Side-chain swaps in a nanobody against a stress responsive alpha-beta barrel protein

The starting design is a nanobody (VHH) modelled against a helical face and neighbouring strands of its target, a stress responsive alpha-beta barrel domain-containing protein from Sphingomonadaceae. All structures and binding effects described here are computed, not measured.

Target sequence: MTTTPLQAAHTAVACWKLNEDNTEAHAAELSGAIEAQIDIPGVVAVEHGPRIAAVDWEGPDKDFDYAMIVRFADLQSVRAYPSHPLHQQLIGTIFYVGDGEVRWYWLDC

Starting nanobody sequence: QVQLQESGGGLVQPGGSLRLSCAASGSIFSRLLYGWYRQDPGKGRELVALIIPDGTTRYAGSVKGRFTISRDNAKNTVYLEMSSLKPEDTAVYYCNALDYWPGARFPQFWGQGTQVTVSS

Modelled complex:
Amino acid sequence: MTTTPLQAAHTAVACWKLNEDNTEAHAAELSGAIEAQIDIPGVVAVEHGPRIAAVDWEGPDKDFDYAMIVRFADLQSVRAYPSHPLHQQLIGTIFYVGDGEVRWYWLDC
Amino acid sequence: QVQLQESGGGLVQPGGSLRLSCAASGSIFSRLLYGWYRQDPGKGRELVALIIPDGTTRYAGSVKGRFTISRDNAKNTVYLEMSSLKPEDTAVYYCNALDYWPGARFPQFWGQGTQVTVSS
């Protein structure tokens, strides 16, 4: 019982809007930049995808088009994340393919 | 809190050049992502150029090769060098900053804008 389940202790969820006129090349660039987050020290999982359009009933927040989930091994990795070049380039890509309104949620799980 | 003040706009002939400046106040200048946006009356703001903290730049296709964004961390200032100006570049230009550091209370900051007019 010396191993930590998942080897993840913290999670970030980020949501943003996409430009309506993005090309396939823009979508591929965004996916690649998100997936590159796995190469940042202490990142243990990365998932991403578009908002589910079928969730259209009253209540759920629909004011975003795309999200990513990044899971971290420890709090030290969380603190180092914003300054890492791969994160900075992802943020630049999100701003290029979207409106620059990124919302972040940080979780102890 | 970051405050942004644009300057350098004005009237210029087609083919001319202008340099816009965006002076930023605040202790976190070096970590912010900066952009220039422009807006015609009655339309949404269009991204013109971005610069991230590591110096990487991105440009709208309509200005690529003609405009250059740069930053001077010693002066807390972001620049937009505009050349080969066309009448369609006429707009109000806004400086924008994003604090993407986790936990920032004000994720985006906007200047008041500076008018650029390219008269044919």

Numbering is sequential along each chain and follows no antibody scheme. Every swap is in the binder.

Binder Leu33 in CDR1 lies against target Ile91 and Phe95, and framework Leu47 meets target Tyr96. In CDR2, Leu50, Ile52 and Pro53 cover the target's helical surface from Gln88 to Tyr96, Arg58 forms a salt bridge with target Glu29, and Tyr59 makes a backbone hydrogen bond to target Tyr96. In CDR3, Leu98 touches target Phe95, Tyr100 hydrogen-bonds to target Gln88, Trp101 and Pro102 gather around target Pro82, and Gln108 hydrogen-bonds to target Gly100 and Glu101.

Trial 1. Swapping Pro53 to Ala and Leu98 to Met gives a large predicted gain over the starting design. Ala53 makes a backbone hydrogen bond to target Gln88, where proline, which has no amide hydrogen to donate, only rested against it. The flexible Met98 keeps the leucine's contact with target Phe95. The binder also resettles, bringing Ile52 to target Pro85 and drawing Leu33 and Leu50 away from target Phe95. This trial alone cannot divide the credit, and both swaps are carried forward.

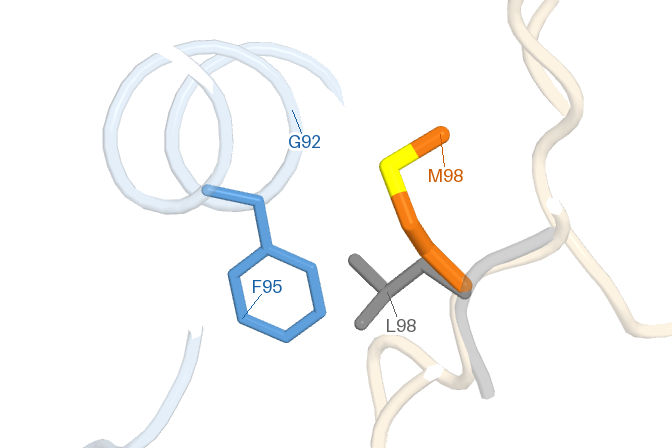
Leu98 to Met near target Gly92 and Phe95, with the old binder laid onto the new pose, the old side chain in gray, the new one in orange and target residues in blue. These views use one predicted model apiece and draw its polar contacts as dashes; the discussion ignores those that don't recur across predictions.

Trial 2. With Pro102 to Gln and Gln108 to Leu, the design ranks far worse than the best design so far. Pro102 had nestled among target Pro82, His87, Trp104 and Trp106, whereas glutamine finds no lasting partner. Leu108 only grazes target Phe95, which Gln108 had lain against, and the binder moves on the target. Losing a compact ring from an aromatic patch is a plausible cause, though either swap may contribute.

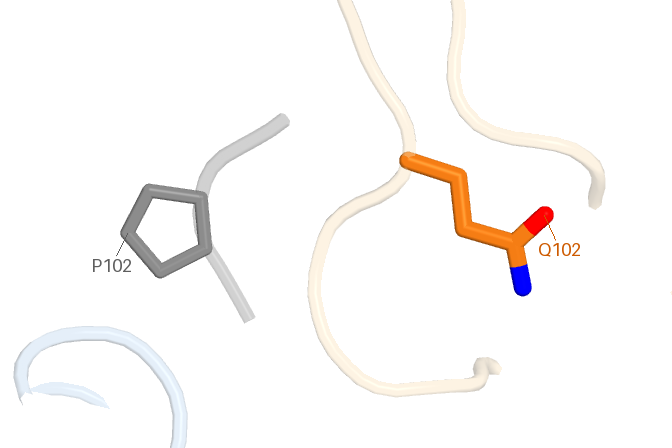
Pro102 to Gln, with the old binder laid onto the new pose and no target residue near enough to draw.

Trial 3. Returning Ala53 to Pro is predicted to be strongly deleterious. The backbone hydrogen bond to target Gln88 gives way to simple contact, the binder repositions, and Ile52 leaves target Pro85. Since Met98 is still present, alanine appears important to the gain in trial 1, probably through that bond and the placement that accompanies it. Ala53 stays.

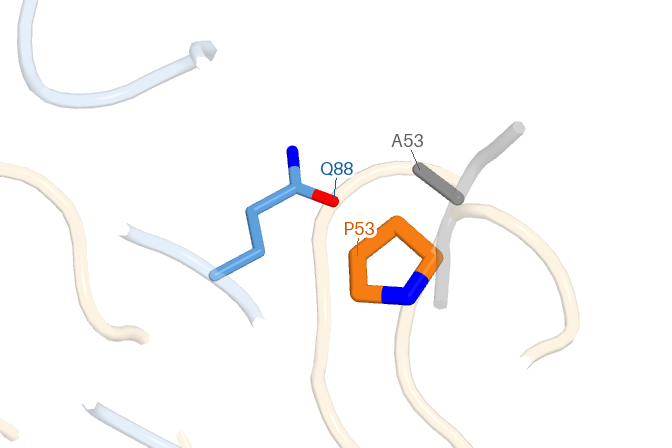
Ala53 to Pro beside target Gln88.

Trial 4. Leu50 to Gln, Arg58 to Tyr and Gly103 to Leu together bring a large predicted loss. The variant has no reliable placement on the target, so its contacts cannot be read. The swaps put a polar group against target Gly92, remove the arginine that bonded to target Glu29 and Thr93, and add bulk near target Trp104. Any of these could be responsible.

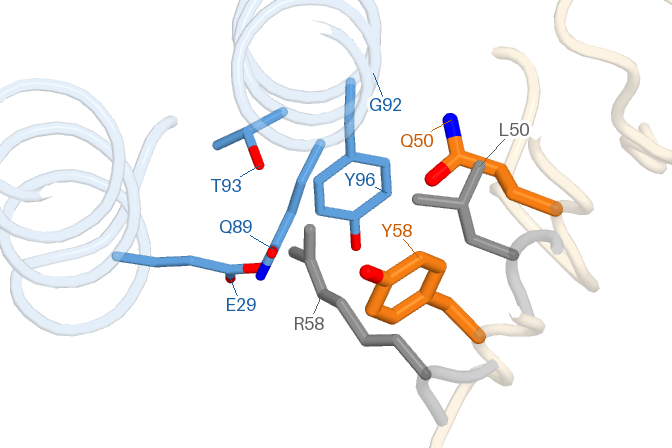
Arg58 to Tyr and Leu50 to Gln, with target Glu29, Gly92, Thr93 and Tyr96.

Trial 5. For Leu33 to Phe combined with Ala53 to Pro, the predicted effect is negative. Phe33 keeps the leucine's contacts with target Gln88 and Ile91 and extends to Phe95, while proline again forfeits the backbone bond to target Gln88. The loss is smaller than with proline alone in trial 3, suggesting that the larger ring at position 33 partly compensates. The pair is not kept.

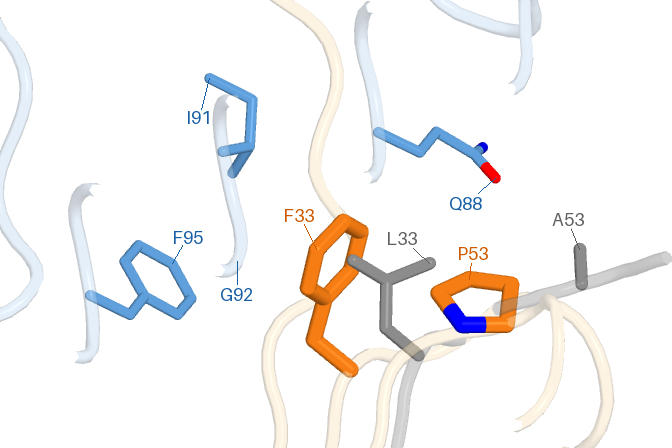
Leu33 to Phe and Ala53 to Pro, with target Gln88, Ile91, Gly92 and Phe95.

Trial 6. Leu33 to Phe, Arg58 to Trp and Ala104 to Thr are together predicted to be beneficial. Phe33 adds target Gly92 to the leucine's contacts. Trp58 trades the salt bridge with target Glu29 for a hydrogen bond and spreads over target Gly92, Thr93 and Tyr96. Glycine leaves a helix surface open, which may suit these broad rings. Binder position 104 has no persistent contact before or after. Binder Asp54 gains a hydrogen bond to target Gln89 and Tyr59 a backbone bond to target Tyr96, while Ala53 loses its bond to target Gln88. No swap is isolated, and all three enter the best design so far.

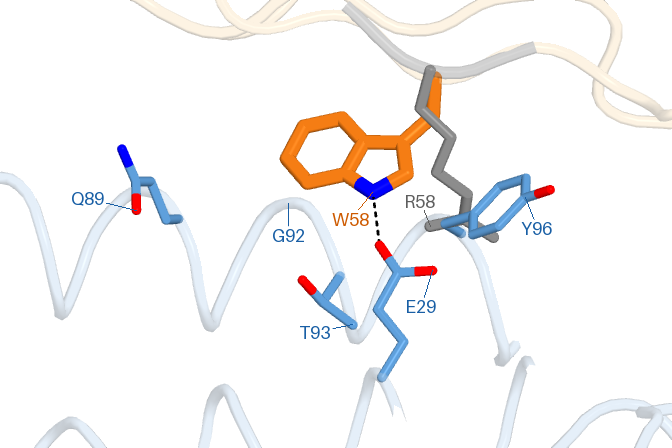
Arg58 to Trp near target Glu29, Gly92, Thr93 and Tyr96, with the old binder laid onto the new pose.

Trial 7. The swap of Arg105 to Lys ranks worse. Lysine forms a salt bridge with target Glu101, where arginine had no regular partner. However, binder Phe33, Tyr100 and Pro102 lose contact with target Gly92, Ile91 and Pro82, respectively. An exposed ion pair may be worth less than this packing, although other contacts also form and the balance is unclear. Arg105 is retained.

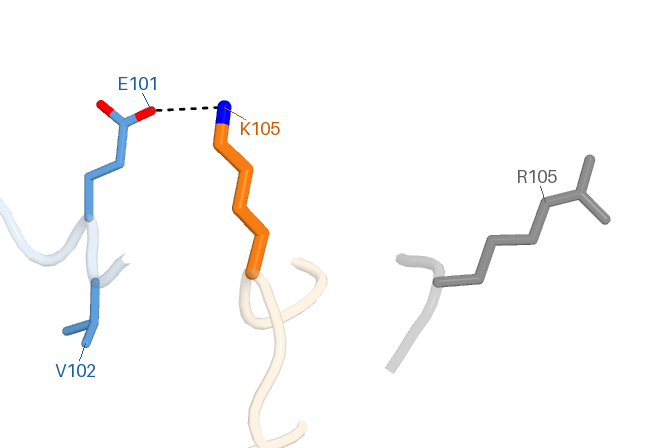
Arg105 to Lys near target Glu101 and Val102, with the old binder laid onto the new pose.

Trial 8. Changing Phe33 to Ile and Tyr100 to Gln has a strongly negative predicted effect. No dependable bound arrangement emerges. Both rings had covered target Gln88 and Ile91, with Tyr100 also reaching target Pro82. A smaller branched residue and a polar amide probably cover this surface less well, but their effects cannot be separated.

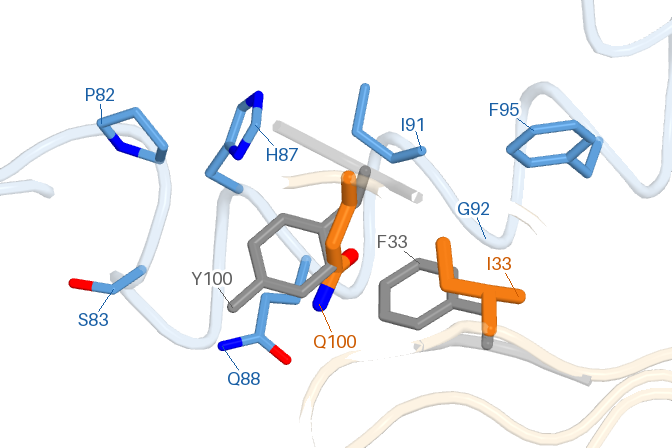
Tyr100 to Gln and Phe33 to Ile, with the variant laid onto the earlier design's pose near target Pro82, Gln88 and Ile91.

Trial 9. A variant with Trp58 to Tyr, Met98 to Leu and Tyr100 to His ranks far worse. Tyr58 covers the same helical residues as tryptophan and hydrogen-bonds to target Thr93 and the Gln89 backbone, but loses target Glu29. Leu98 still meets target Phe95. His100 bonds to the backbone of target Pro82 but gives up target Ile91. The new hydrogen bonds may not make up for the smaller rings, though no single swap can be blamed.

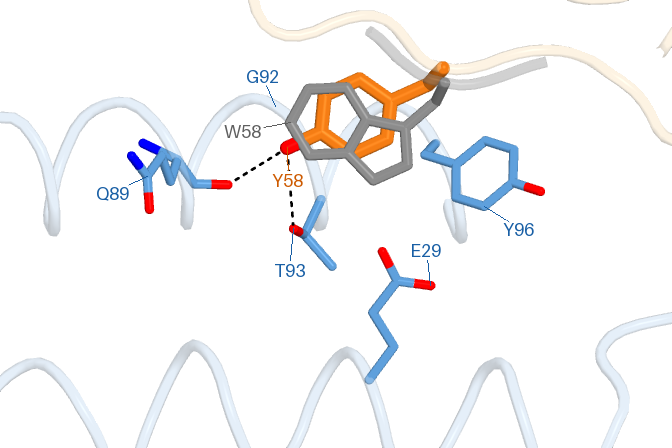
Trp58 to Tyr, with target Glu29, Gln89, Gly92, Thr93 and Tyr96.

Trial 10. Pro102 to Gly, made alone, produces a predicted loss. The proline's contacts with target Pro82, His87, Trp104 and Trp106 disappear, and binder Phe106 moves against target Val102 and Trp104. As with glutamine in trial 2, the replacement does not hold the patch. Proline probably supplies both a nonpolar surface and a stiffer loop, and it stays.

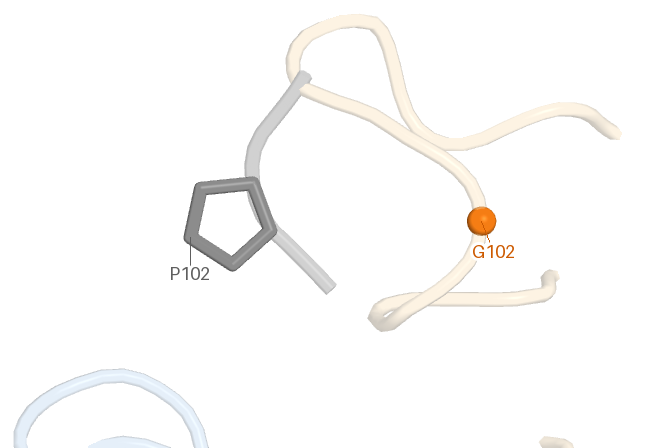
Pro102 to Gly, with the old binder laid onto the new pose and no target residue within drawing range.

Trial 11. Phe33 to Leu with Leu50 to Pro is predicted to be highly deleterious. Both original residues touched target Gly92, and the variant cannot be placed with confidence. Leu33 was compatible with a defined complex in earlier designs, so suspicion falls on proline disturbing the strand leading into CDR2, but this is untested.

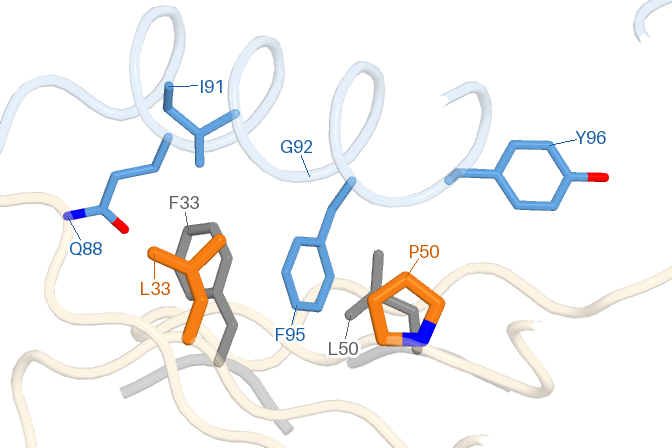
Phe33 to Leu and Leu50 to Pro, with target Ile91, Gly92, Phe95 and Tyr96.

Trial 12. A large predicted loss follows Phe33 to Leu, Ile52 to Leu and Tyr59 to Glu. The modelled complex is too uncertain to interpret. The swaps shrink the cover over target Ile91, change the branching beside target Gln89, and add a charge at the residue whose backbone bonded to target Tyr96. Which matters most is unresolved.

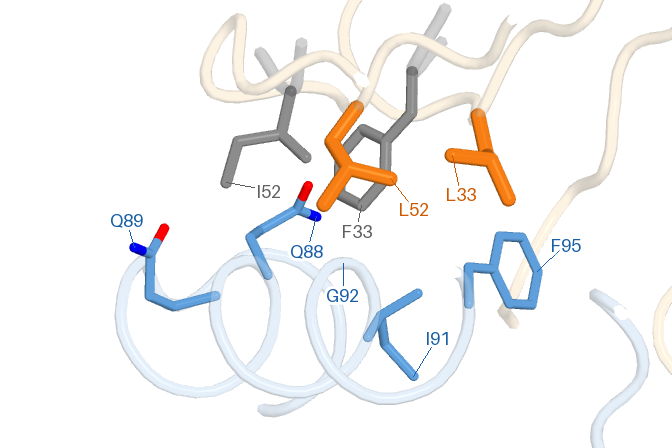
Phe33 to Leu and Ile52 to Leu, with target Gln88, Gln89, Ile91 and Gly92.

Trial 13. With Tyr100 to Asp and Trp101 to Phe, the predicted effect is strongly negative. Asp100 only brushes target Pro82, Gln88 and Ile91, which tyrosine had covered. Phe101 keeps target Pro82 but loses Ser83. A short, charged side chain beside nonpolar target Ile91 seems the likelier problem, although the swaps are not tested apart.

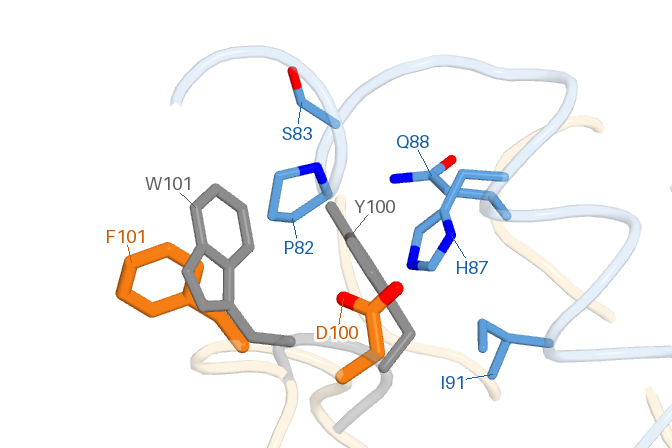
Tyr100 to Asp and Trp101 to Phe, with target Pro82, Ser83, Gln88 and Ile91.

Trial 14. On its own, Phe33 to Arg ranks far worse. The ring had sat against target Gln88, Ile91 and Gly92, and with arginine no credible binding position is found. This patch offers no acidic partner, so the cost of burying a charge is a likely explanation.

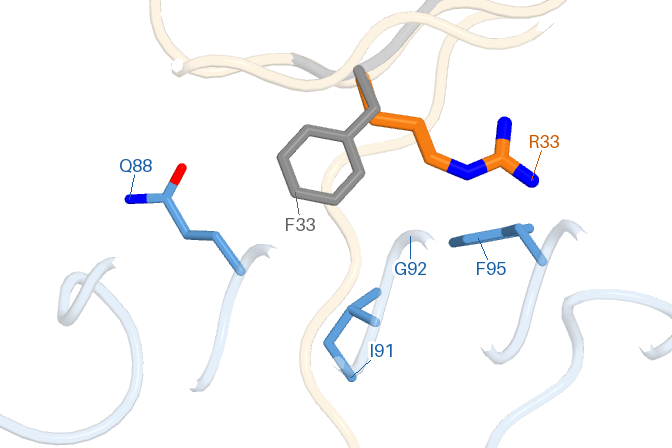
Phe33 to Arg, with the variant laid onto the earlier design's pose near target Gln88, Ile91, Gly92 and Phe95.

Trial 15. Ala53 to Pro, now in the design carrying Phe33, Trp58 and Thr104, gives a predicted gain. Alanine and proline both make only glancing contact with target Gln88. Binder Trp58 picks up target Gln89, and Tyr100 leaves target Gln88 to lie against and hydrogen-bond with target His87. Unlike in trials 3 and 5, alanine has no backbone bond to lose, so proline may stiffen CDR2 at little cost. The swap joins the best design so far.

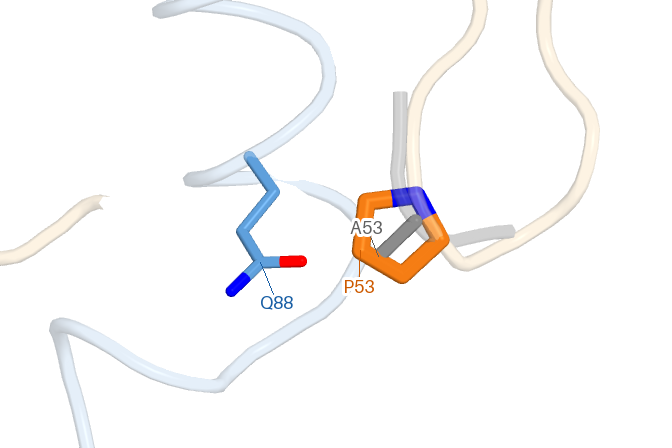
Ala53 to Pro next to target Gln88.

Trial 16. Asp54 to Ser, Tyr100 to Phe and Pro107 to Ile are jointly predicted to be very deleterious. Ser54 loses the hydrogen bond to target Gln89. Phe100, lacking the hydroxyl, loses target His87 and lies against target Ile91 and Phe95. Position 107 stays clear of the target, though it could affect loop shape. The lost polar anchors offer a plausible explanation, and none of the swaps is kept.

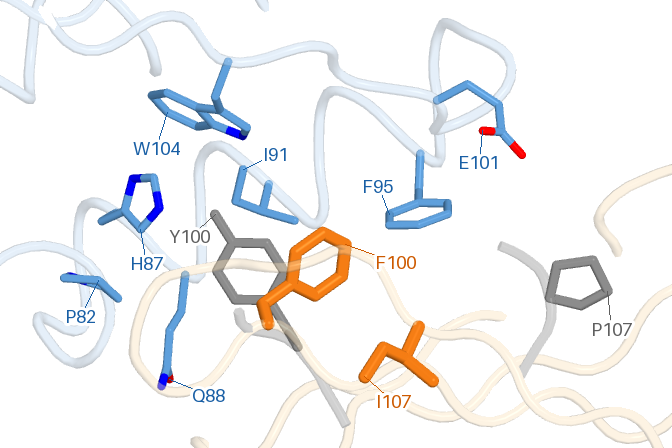
Tyr100 to Phe and Pro107 to Ile, with target residues including His87, Ile91 and Phe95.

Trial 17. The combination of Pro53 to Asp, Tyr59 to Arg and Trp101 to Pro ranks far worse. It yields no trustworthy model of the complex. Charges enter CDR2 near target Gln88 and Tyr96, while CDR3 loses the ring that covered target Pro82 and gains a backbone constraint. The individual costs are unknown.

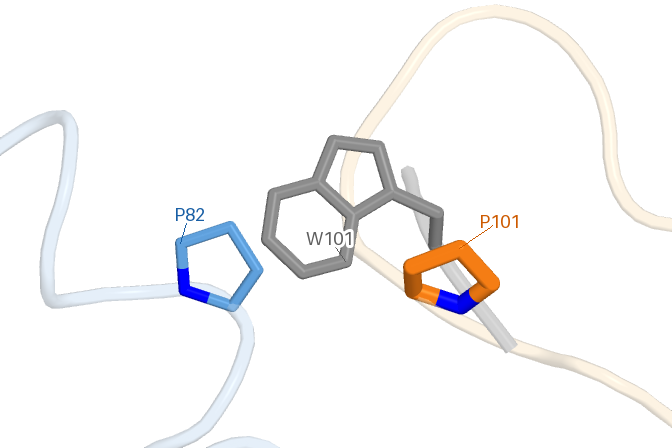
Trp101 to Pro near target Pro82, with the variant laid onto the earlier design's pose.

The best design overall comes from trial 15. It ranks far better than the start in predicted binding, and its interface is modelled with confidence. Its net swaps are Leu33 to Phe, Arg58 to Trp, Leu98 to Met and Ala104 to Thr, with position 53 back at proline.

Final nanobody sequence: QVQLQESGGGLVQPGGSLRLSCAASGSIFSRLFYGWYRQDPGKGRELVALIIPDGTTWYAGSVKGRFTISRDNAKNTVYLEMSSLKPEDTAVYYCNAMDYWPGTRFPQFWGQGTQVTVSS

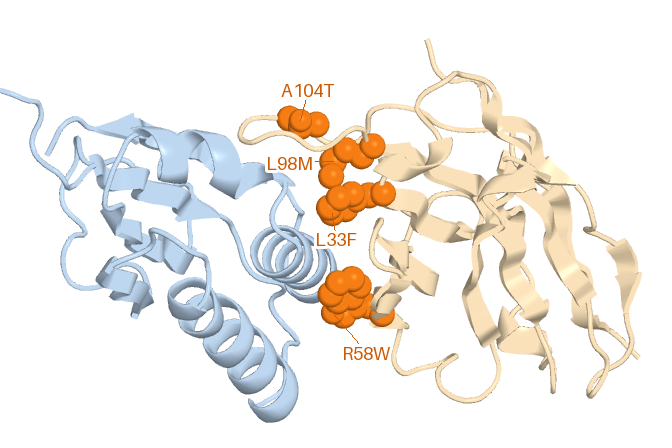
The final complex, with the target in pale blue, the binder in pale orange and side chains that differ from the start as orange spheres.

For this target, the predictions favor broad, uncharged cover of the helical surface from Gln88 to Tyr96. Binder Phe33 lies over target Ile91, and Trp58 spans target Gly92, Thr93 and Tyr96 while bonding to Glu29. Nonpolar binder residues at 47, 50, 52, 98 and 106 fill in around them. In CDR3, the favored arrangement has Tyr100 against target His87 and Ile91, Trp101 on target Pro82, and Pro102 against target Trp104 and Trp106. Binder Asp54 and the Tyr59 backbone add hydrogen bonds to target Gln89 and Tyr96. Position 53 depends on its surroundings, with alanine favored where its backbone bonds to target Gln88 and proline once that bond is gone.

The predictions argue against arginine at binder position 33, glycine at 102, and lysine at 105 despite its salt bridge. Every variant replacing Tyr100 or Leu50 also ranks far worse, though always with other swaps present. Overall, they favor preserving ring packing over trading it for new polar contacts.